Design review of a nanobody against an Archaeoglobi nucleotidyltransferase domain

The target is a nucleotidyltransferase domain-containing protein from Archaeoglobi. The site is a helical face with neighboring strand and loop residues, and the binder is a 113-residue nanobody. All structures and binding effects here are computed estimates that still need experimental confirmation.

Target sequence: MVVDRLIEEKKKNLEILEKLDEIAEEIKEIAFQYFGSCKVFIFGSVLRKDWHPTLSDIDVAIVTDCEKIEKILKFKTEIARKWSIFELHVMNERVWNFYRRFIDELKEV

Starting nanobody: QVQLQESGGGLVQAGGSLRLSCAASGNTSIIDEMGWYRQAPGKEREFVAAIIGEDLTPYADSVKGRFTISRDNAKNTVYLQMNSLKPEDTAVYYCASNDGEYWGQGTQVTVSS

Backbone model:
Amino acid sequence: MVVDRLIEEKKKNLEILEKLDEIAEEIKEIAFQYFGSCKVFIFGSVLRKDWHPTLSDIDVAIVTDCEKIEKILKFKTEIARKWSIFELHVMNERVWNFYRRFIDELKEV
Amino acid sequence: QVQLQESGGGLVQAGGSLRLSCAASGNTSIIDEMGWYRQAPGKEREFVAAIIGEDLTPYADSVKGRFTISRDNAKNTVYLQMNSLKPEDTAVYYCASNDGEYWGQGTQVTVSS
């Protein structure tokens, strides 16, 4: 029973990882509805093989010129209701160009 | 126009700690990110740490695990907590924002062995 719950949790997270490209595309489509033109990137531990299926989040950058905090919060809330494992970082292109210098691996969606 | 003012530098023995502060004033609504750079005598200025939004805090490899950047939004102030200081941390520390568009005047940190 406790073991069954741990196995199910790990299985759910591994299923998300298997469908990561597909889910990331859906996140991008939702981001477009909130922000219009935007770029979406996956980065962090999920790409470096040190990602832990029950302890790690999946980092996603949303690059947009939209600075309206209400839209950003509504977007993050919608994604968290569908998939709580994602950590969403919404930023403009100047900030993204600065921050990406510190990223070893990234994948554009 | 943004003004950045550093404080908290000084002389400390190796193994000691200092906390630097950077207060931002002026048109602070245009600040995208804030960070710390340092310059030792005869060397180029190098990146130390930055804080971007609420949760992105990149660090230079040489300071990871020893330095912590944080922000007090109510005061428009960014802090650099420097622990386990080494003589090679001796430098003038500069606050900067928007990828070096705005700079403070610098504060001297000297770590004696």

Numbering runs sequentially along each chain and follows no antibody scheme. The target's helical face presents R94, V95, F98, Y99, R101 and F102, with E87, H89 and M91 on a strand and F43, E67 and N92 in loops. Changes are always to the binder, and each trial is compared with the template, the best design so far.

1. E33F in CDR1 and P58F in CDR2 replace a glutamate lying against target F98 and a proline resting on target Y99 and F102. Put simply, the pair is predicted to make the binder stick less tightly. No reliable pose emerges. Two new rings may crowd an already aromatic surface, but their effects cannot be separated.

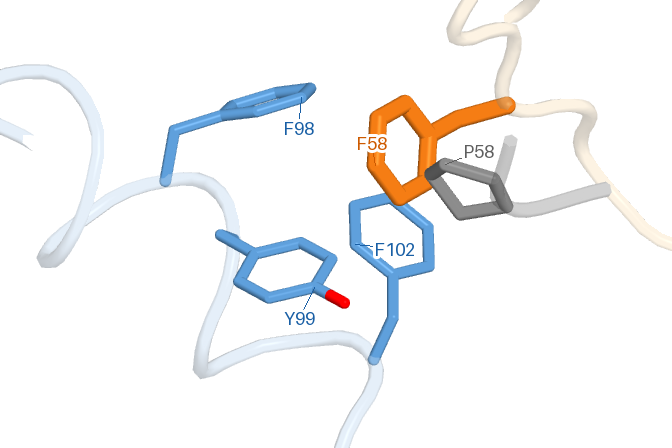
P58F beside target F98, Y99 and F102, with the old side chain gray, the new one orange and target residues blue. Here and below, any dashes link polar atoms that lie close in one sampled model; the text counts only contacts that most of the models share.

2. I52D in CDR2 replaces an isoleucine touching target F98 and Y99, while D99W in CDR3 replaces an aspartate that contacts target F98 and forms a salt bridge with target R101. With both, the binder is expected to bind far less readily, and its placement is uncertain. Putting a charge against aromatic rings and removing a salt bridge could each be costly.

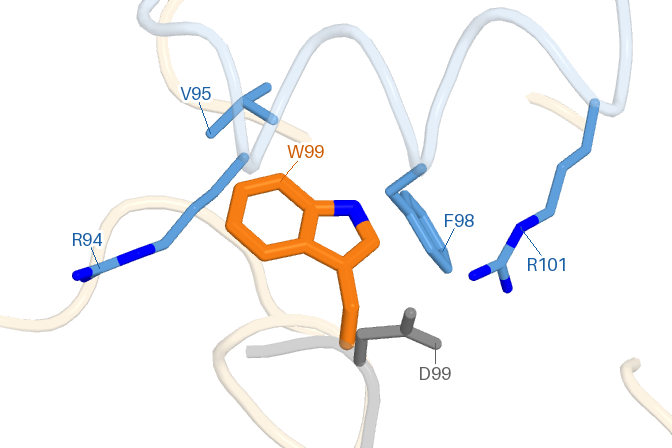
D99W overlaid on the template's pose, with target R94, V95, F98 and R101.

3. E33G and D99S shorten two acidic residues that touch target F98, the second also pairing with target R101. Against the target, this variant is predicted to perform far worse than the template. It finds no dependable pose, plausibly because it gives up both coverage of the ring and the charge opposite the arginine.

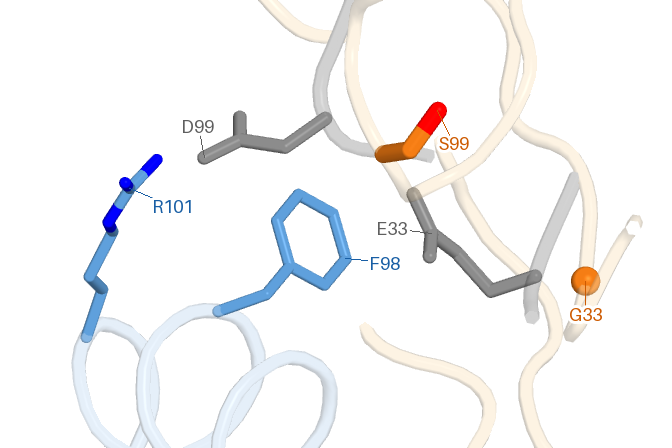
D99S and E33G overlaid on the template's pose, with target F98 and R101.

4. D32N neutralizes a CDR1 aspartate that hydrogen-bonds to target N92 and leans on target V95. The change is computed to be unfavorable for binding. The binder shifts, leaving its N32 without a consistent partner. Since the two side chains are similar in shape, the charge probably helps position this loop.

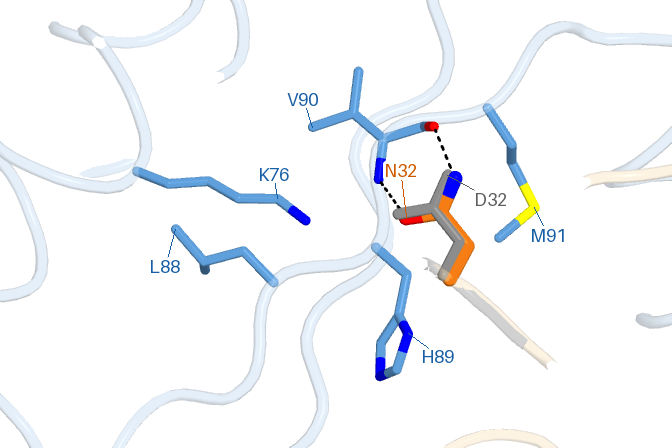
D32N with the template overlaid on the variant's pose, near target K76, H89 and M91.

5. G53D adds a side chain at a CDR2 position with no regular target contact, and D99E lengthens the acid that meets target F98 and R101. Predicted binding gets better, and this becomes the template. Binder E99 keeps both contacts, while D53 only grazes target H89. Binder E33 gains a salt bridge to target R94, I52 reaches target V95 and L56 reaches target F43, although D55 loses its hydrogen bond to target H89. The interface seems to settle more fully, but neither change can be credited alone.

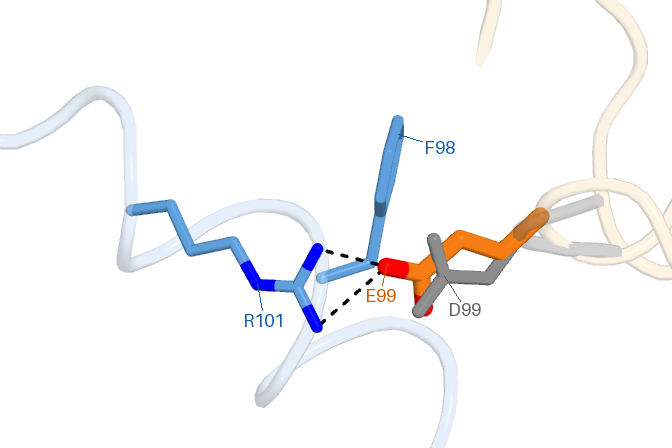
D99E beside target F98 and R101.

6. A50F enlarges a CDR2 alanine that sits against target F98. This renders the modelled binder far less sticky, with no trustworthy pose. The likely reason is that there is too little room for a second ring here.

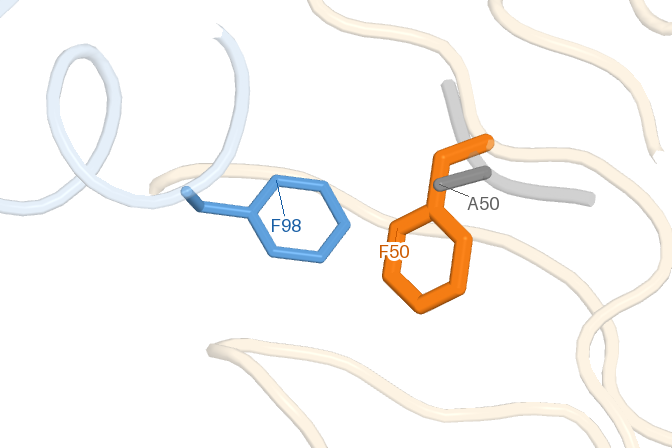
A50F beside target F98.

7. N98E changes a CDR3 asparagine lying against target R94, and E99L replaces the glutamate at target F98 and R101. Together they are predicted to make the binder hold far less tightly. The pose is unresolved. Leucine cannot form the salt bridge, and an acid one position earlier apparently does not compensate.

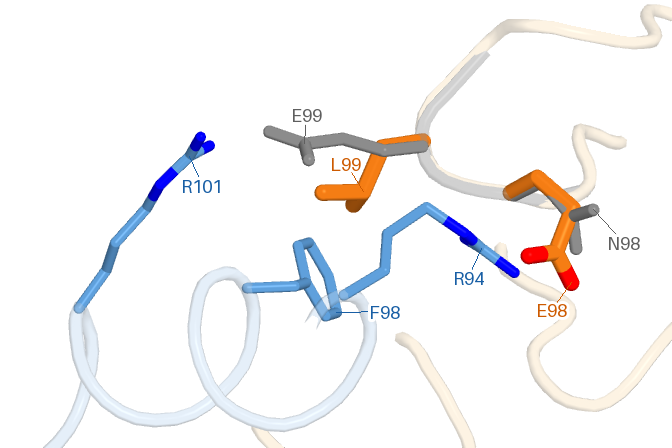
E99L and N98E overlaid on the template's pose, with target R94, F98 and R101.

8. E33L replaces the glutamate that touches target F98 and now pairs with target R94. The binder is expected to bind more readily, and the change is carried forward. Binder L33 lies against target V95 and F98, while D32 lets go of that valine. Framework F47 also reaches target F98, and binder E101 forms a salt bridge with target R94. Leucine probably suits this hydrophobic patch better, with other acids available to satisfy the arginine.

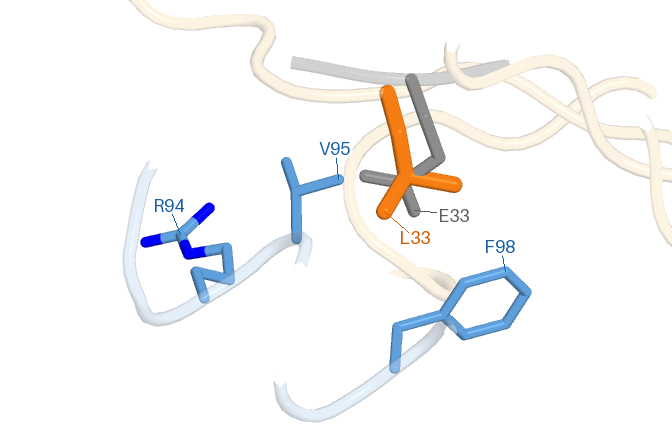
E33L beside target R94, V95 and F98.

9. D32E lengthens the aspartate that now engages both target N92 and R94, and L56A trims a CDR2 leucine nestled against target F43, H89 and Y99. The variant performs far worse than the template in the prediction. The binder moves: its E32 meets target K76, H89 and M91, its A56 touches target F102, and CDR1 reaches target I69. Binder L33 and I52 leave target V95, and F47 leaves target F102. The new contacts apparently cannot replace the original hydrophobic fit, and either change could drive the move.

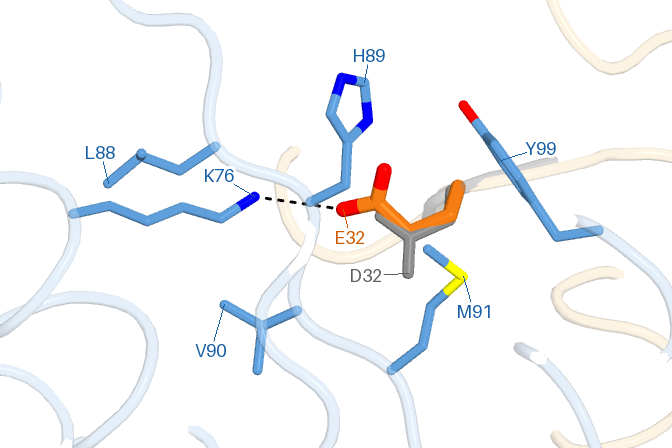
D32E with the template overlaid on the variant's pose, near target K76, H89, M91 and Y99.

10. I30S replaces a CDR1 isoleucine that only brushes target R94. It is computed to be about neutral for binding and is not kept. Serine makes the same marginal contact, suggesting that this side chain contributes little.

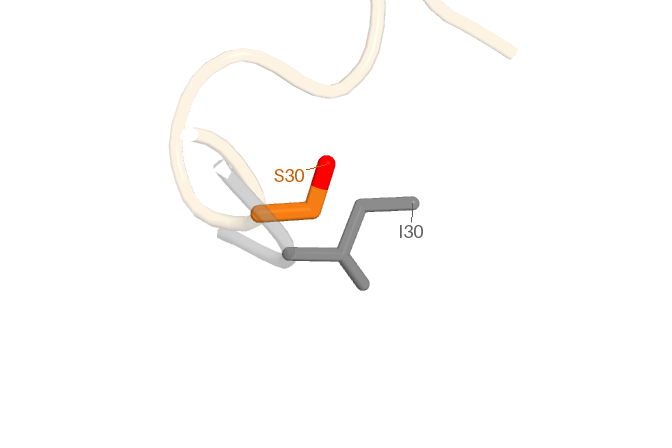
I30S, with no target residue close enough to be drawn.

11. A50V enlarges the alanine against target F98, and D55N neutralizes a CDR2 aspartate close to the like charge of target E87. Predicted binding stays about where it was, and so does the template. Binder V50 still touches target F98 and N55 hydrogen-bonds to target E87, but I52 loses contact with target F98. A gain and a loss may cancel, or both changes may matter little.

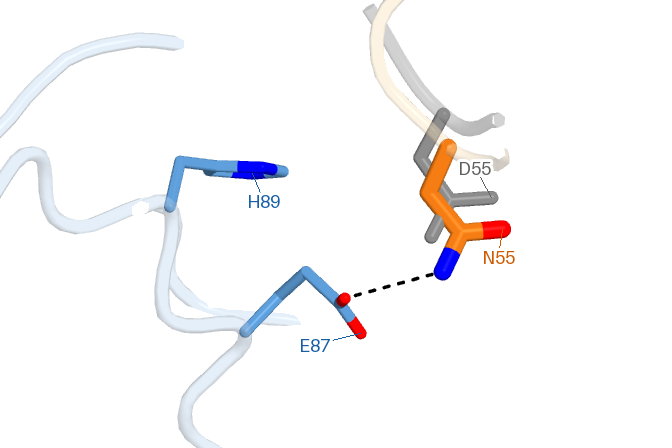
D55N beside target E87 and H89.

12. E99L, now alone, replaces the glutamate that contacts target F98 and pairs with target R101. It leaves the modelled binder far less sticky, without a credible pose. Leucine could still offer a nonpolar surface to the ring, so the missing salt bridge is the likely cause. That fits the earlier variants lacking an acid here.

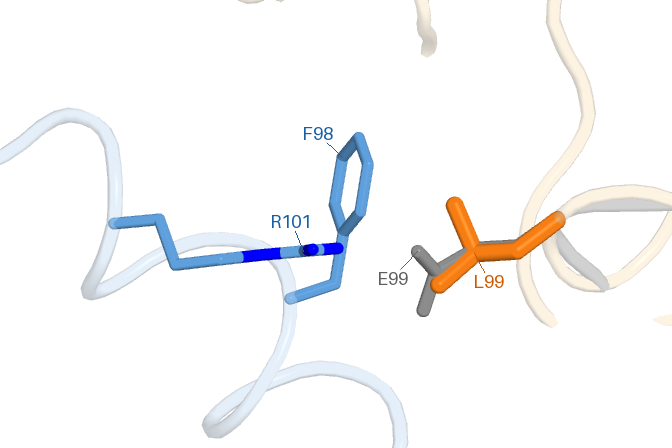
E99L overlaid on the template's pose, with target F98 and R101.

13. L33F and I52F put rings in place of two aliphatic residues that touch target V95 and F98, with I52 also touching target Y99. The pair is predicted to make the binder stick far less tightly. Both rings keep those contacts, but binder A50 loses target F98, L56 loses target F43, and D53 loses a hydrogen bond it makes to target H89 in the template. The added bulk may prop neighboring residues away from the surface.

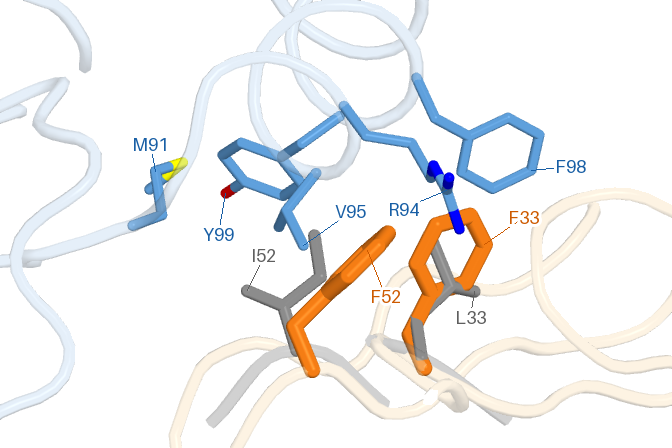
I52F and L33F beside target M91, R94, V95, F98 and Y99.

14. I30S, at the residue brushing target R94, is combined with Y59T at a CDR2 position with no steady contact. The binder is now expected to bind more readily, and both changes enter the template. Neither residue gains a partner, and binder L33 loses target V95, so the contacts do not explain the result. Because I30S alone was neutral, the benefit presumably comes from Y59T or from the combination.

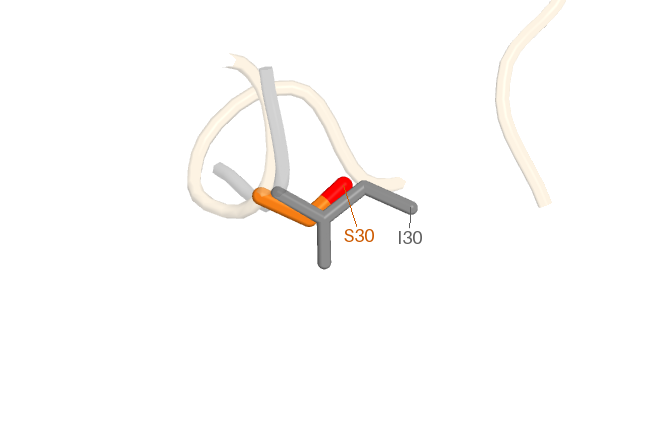
I30S, with no target residue near enough to appear.

15. N98T replaces the asparagine against target R94. The variant is predicted to perform worse than the template. Threonine keeps that contact and binder D55 now touches target E87, while P58 loses a contact with target F98. The branched side chain may subtly alter how the binder sits, though the link is uncertain.

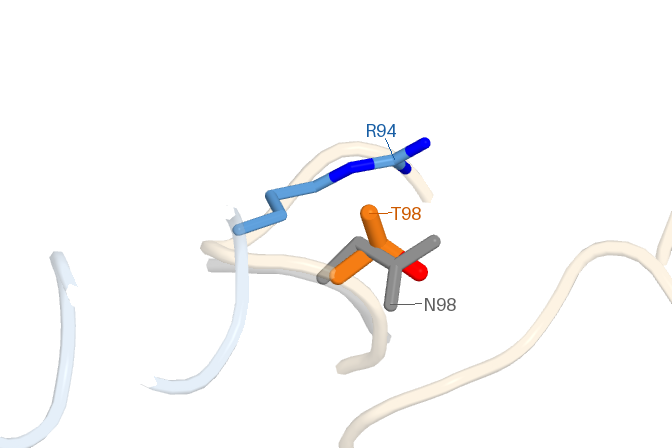
N98T beside target R94.

16. T28I changes a CDR1 threonine with no lasting target contact. Its computed effect on binding is roughly neutral, and it is not adopted. Isoleucine finds no partner either, as expected for a position outside the interface.

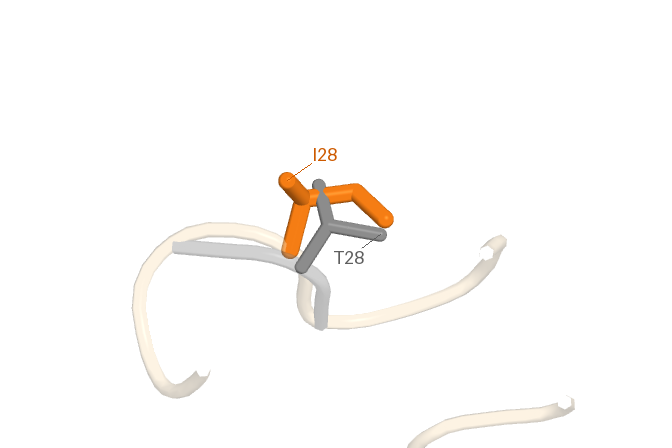
T28I, with no target residue close enough to be drawn.

17. L56Y enlarges the leucine against target F43, H89 and Y99, and E99I replaces the glutamate at target F98 and R101. Predicted binding gets far worse, and no convincing pose remains. Losing the acid may be enough to explain this, given E99L, so little can be concluded about the tyrosine.

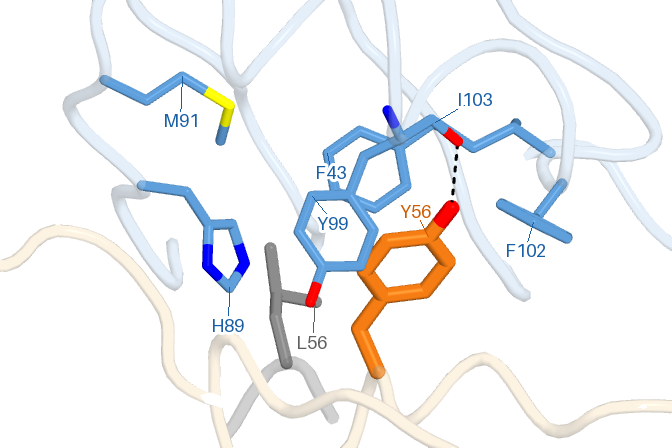
L56Y among target F43, H89, M91, Y99, F102 and I103.

18. D53T replaces the aspartate hydrogen-bonded to target H89, and N98W replaces the asparagine against target R94. They render the modelled binder far less sticky, and its position is unclear. Threonine may fail to keep the hydrogen bond, or tryptophan may crowd the helix.

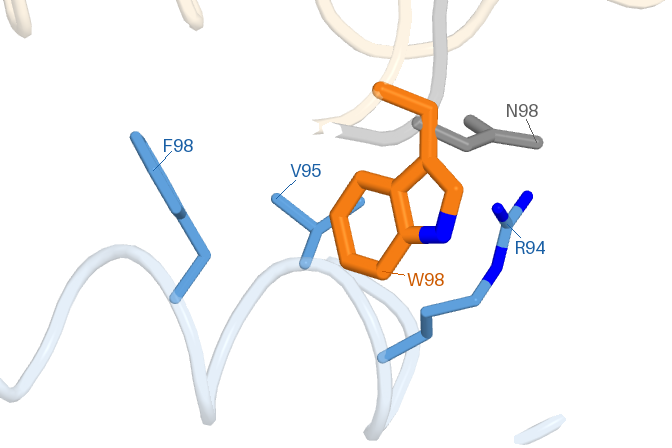
N98W beside target R94, V95 and F98.

19. D32S shortens the aspartate that engages target N92 and R94 and sits near target E67, while A50F again enlarges the alanine at target F98. The binder is predicted to stick far less tightly. Its S32 only skims target N92, R94 and V95. Binder F50 touches target F98, but F47 and P58 no longer do, and new contacts from binder L33 to target V95 and binder D55 to target E87 do not compensate. Crowding fits the result for A50F alone, and the lost polar contacts may add to the cost.

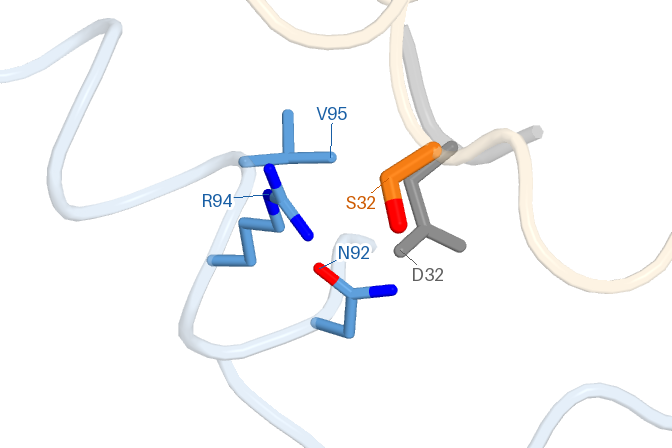
D32S beside target N92, R94 and V95.

The best design is the template from trial 14, carrying I30S, E33L, G53D, Y59T and D99E. It has a confidently modelled interface and is predicted to bind far better than the starting nanobody.

Final nanobody: QVQLQESGGGLVQAGGSLRLSCAASGNTSSIDLMGWYRQAPGKEREFVAAIIDEDLTPTADSVKGRFTISRDNAKNTVYLQMNSLKPEDTAVYYCASNEGEYWGQGTQVTVSS

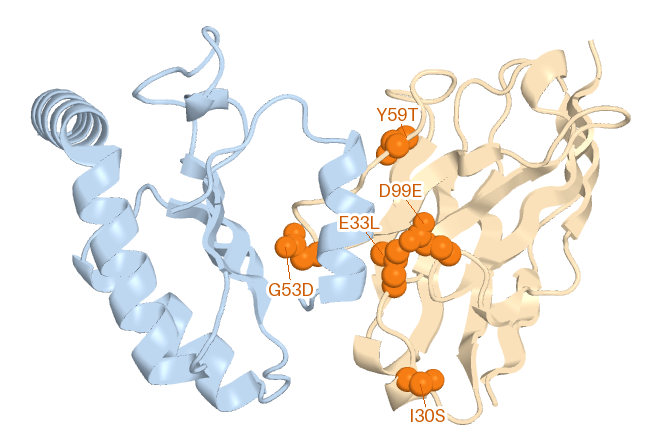
The final complex, with the target pale blue, the binder pale orange and side chains that differ from the start as orange spheres.

The predictions favor a close hydrophobic fit around target F98, Y99 and F102, supplied by binder L33, F47, A50, I52 and P58, with L56 extending it to target F43 and H89. Leucine is preferred to glutamate at binder position 33, and position 50 should stay small, with valine tolerated alongside D55N. Phenylalanine at position 50 is disfavored on its own, while added rings at 33, 52, 56, 58 and 98 fare poorly in the combinations tried.

Around that patch, the predictions favor acids facing the target's arginines. Binder position 99 needs one for target R101, as every variant without it fares far worse. Binder D32 is best kept as aspartate for target N92 and R94, with N98 and E101 also meeting that arginine, and D53 supplies a hydrogen bond to target H89. Binder positions 28 and 30 look permissive, and T59 is worth retaining although its role is unexplained. The main things to avoid are extra bulk against the target's aromatic face and the loss of an acid at binder position 32 or 99.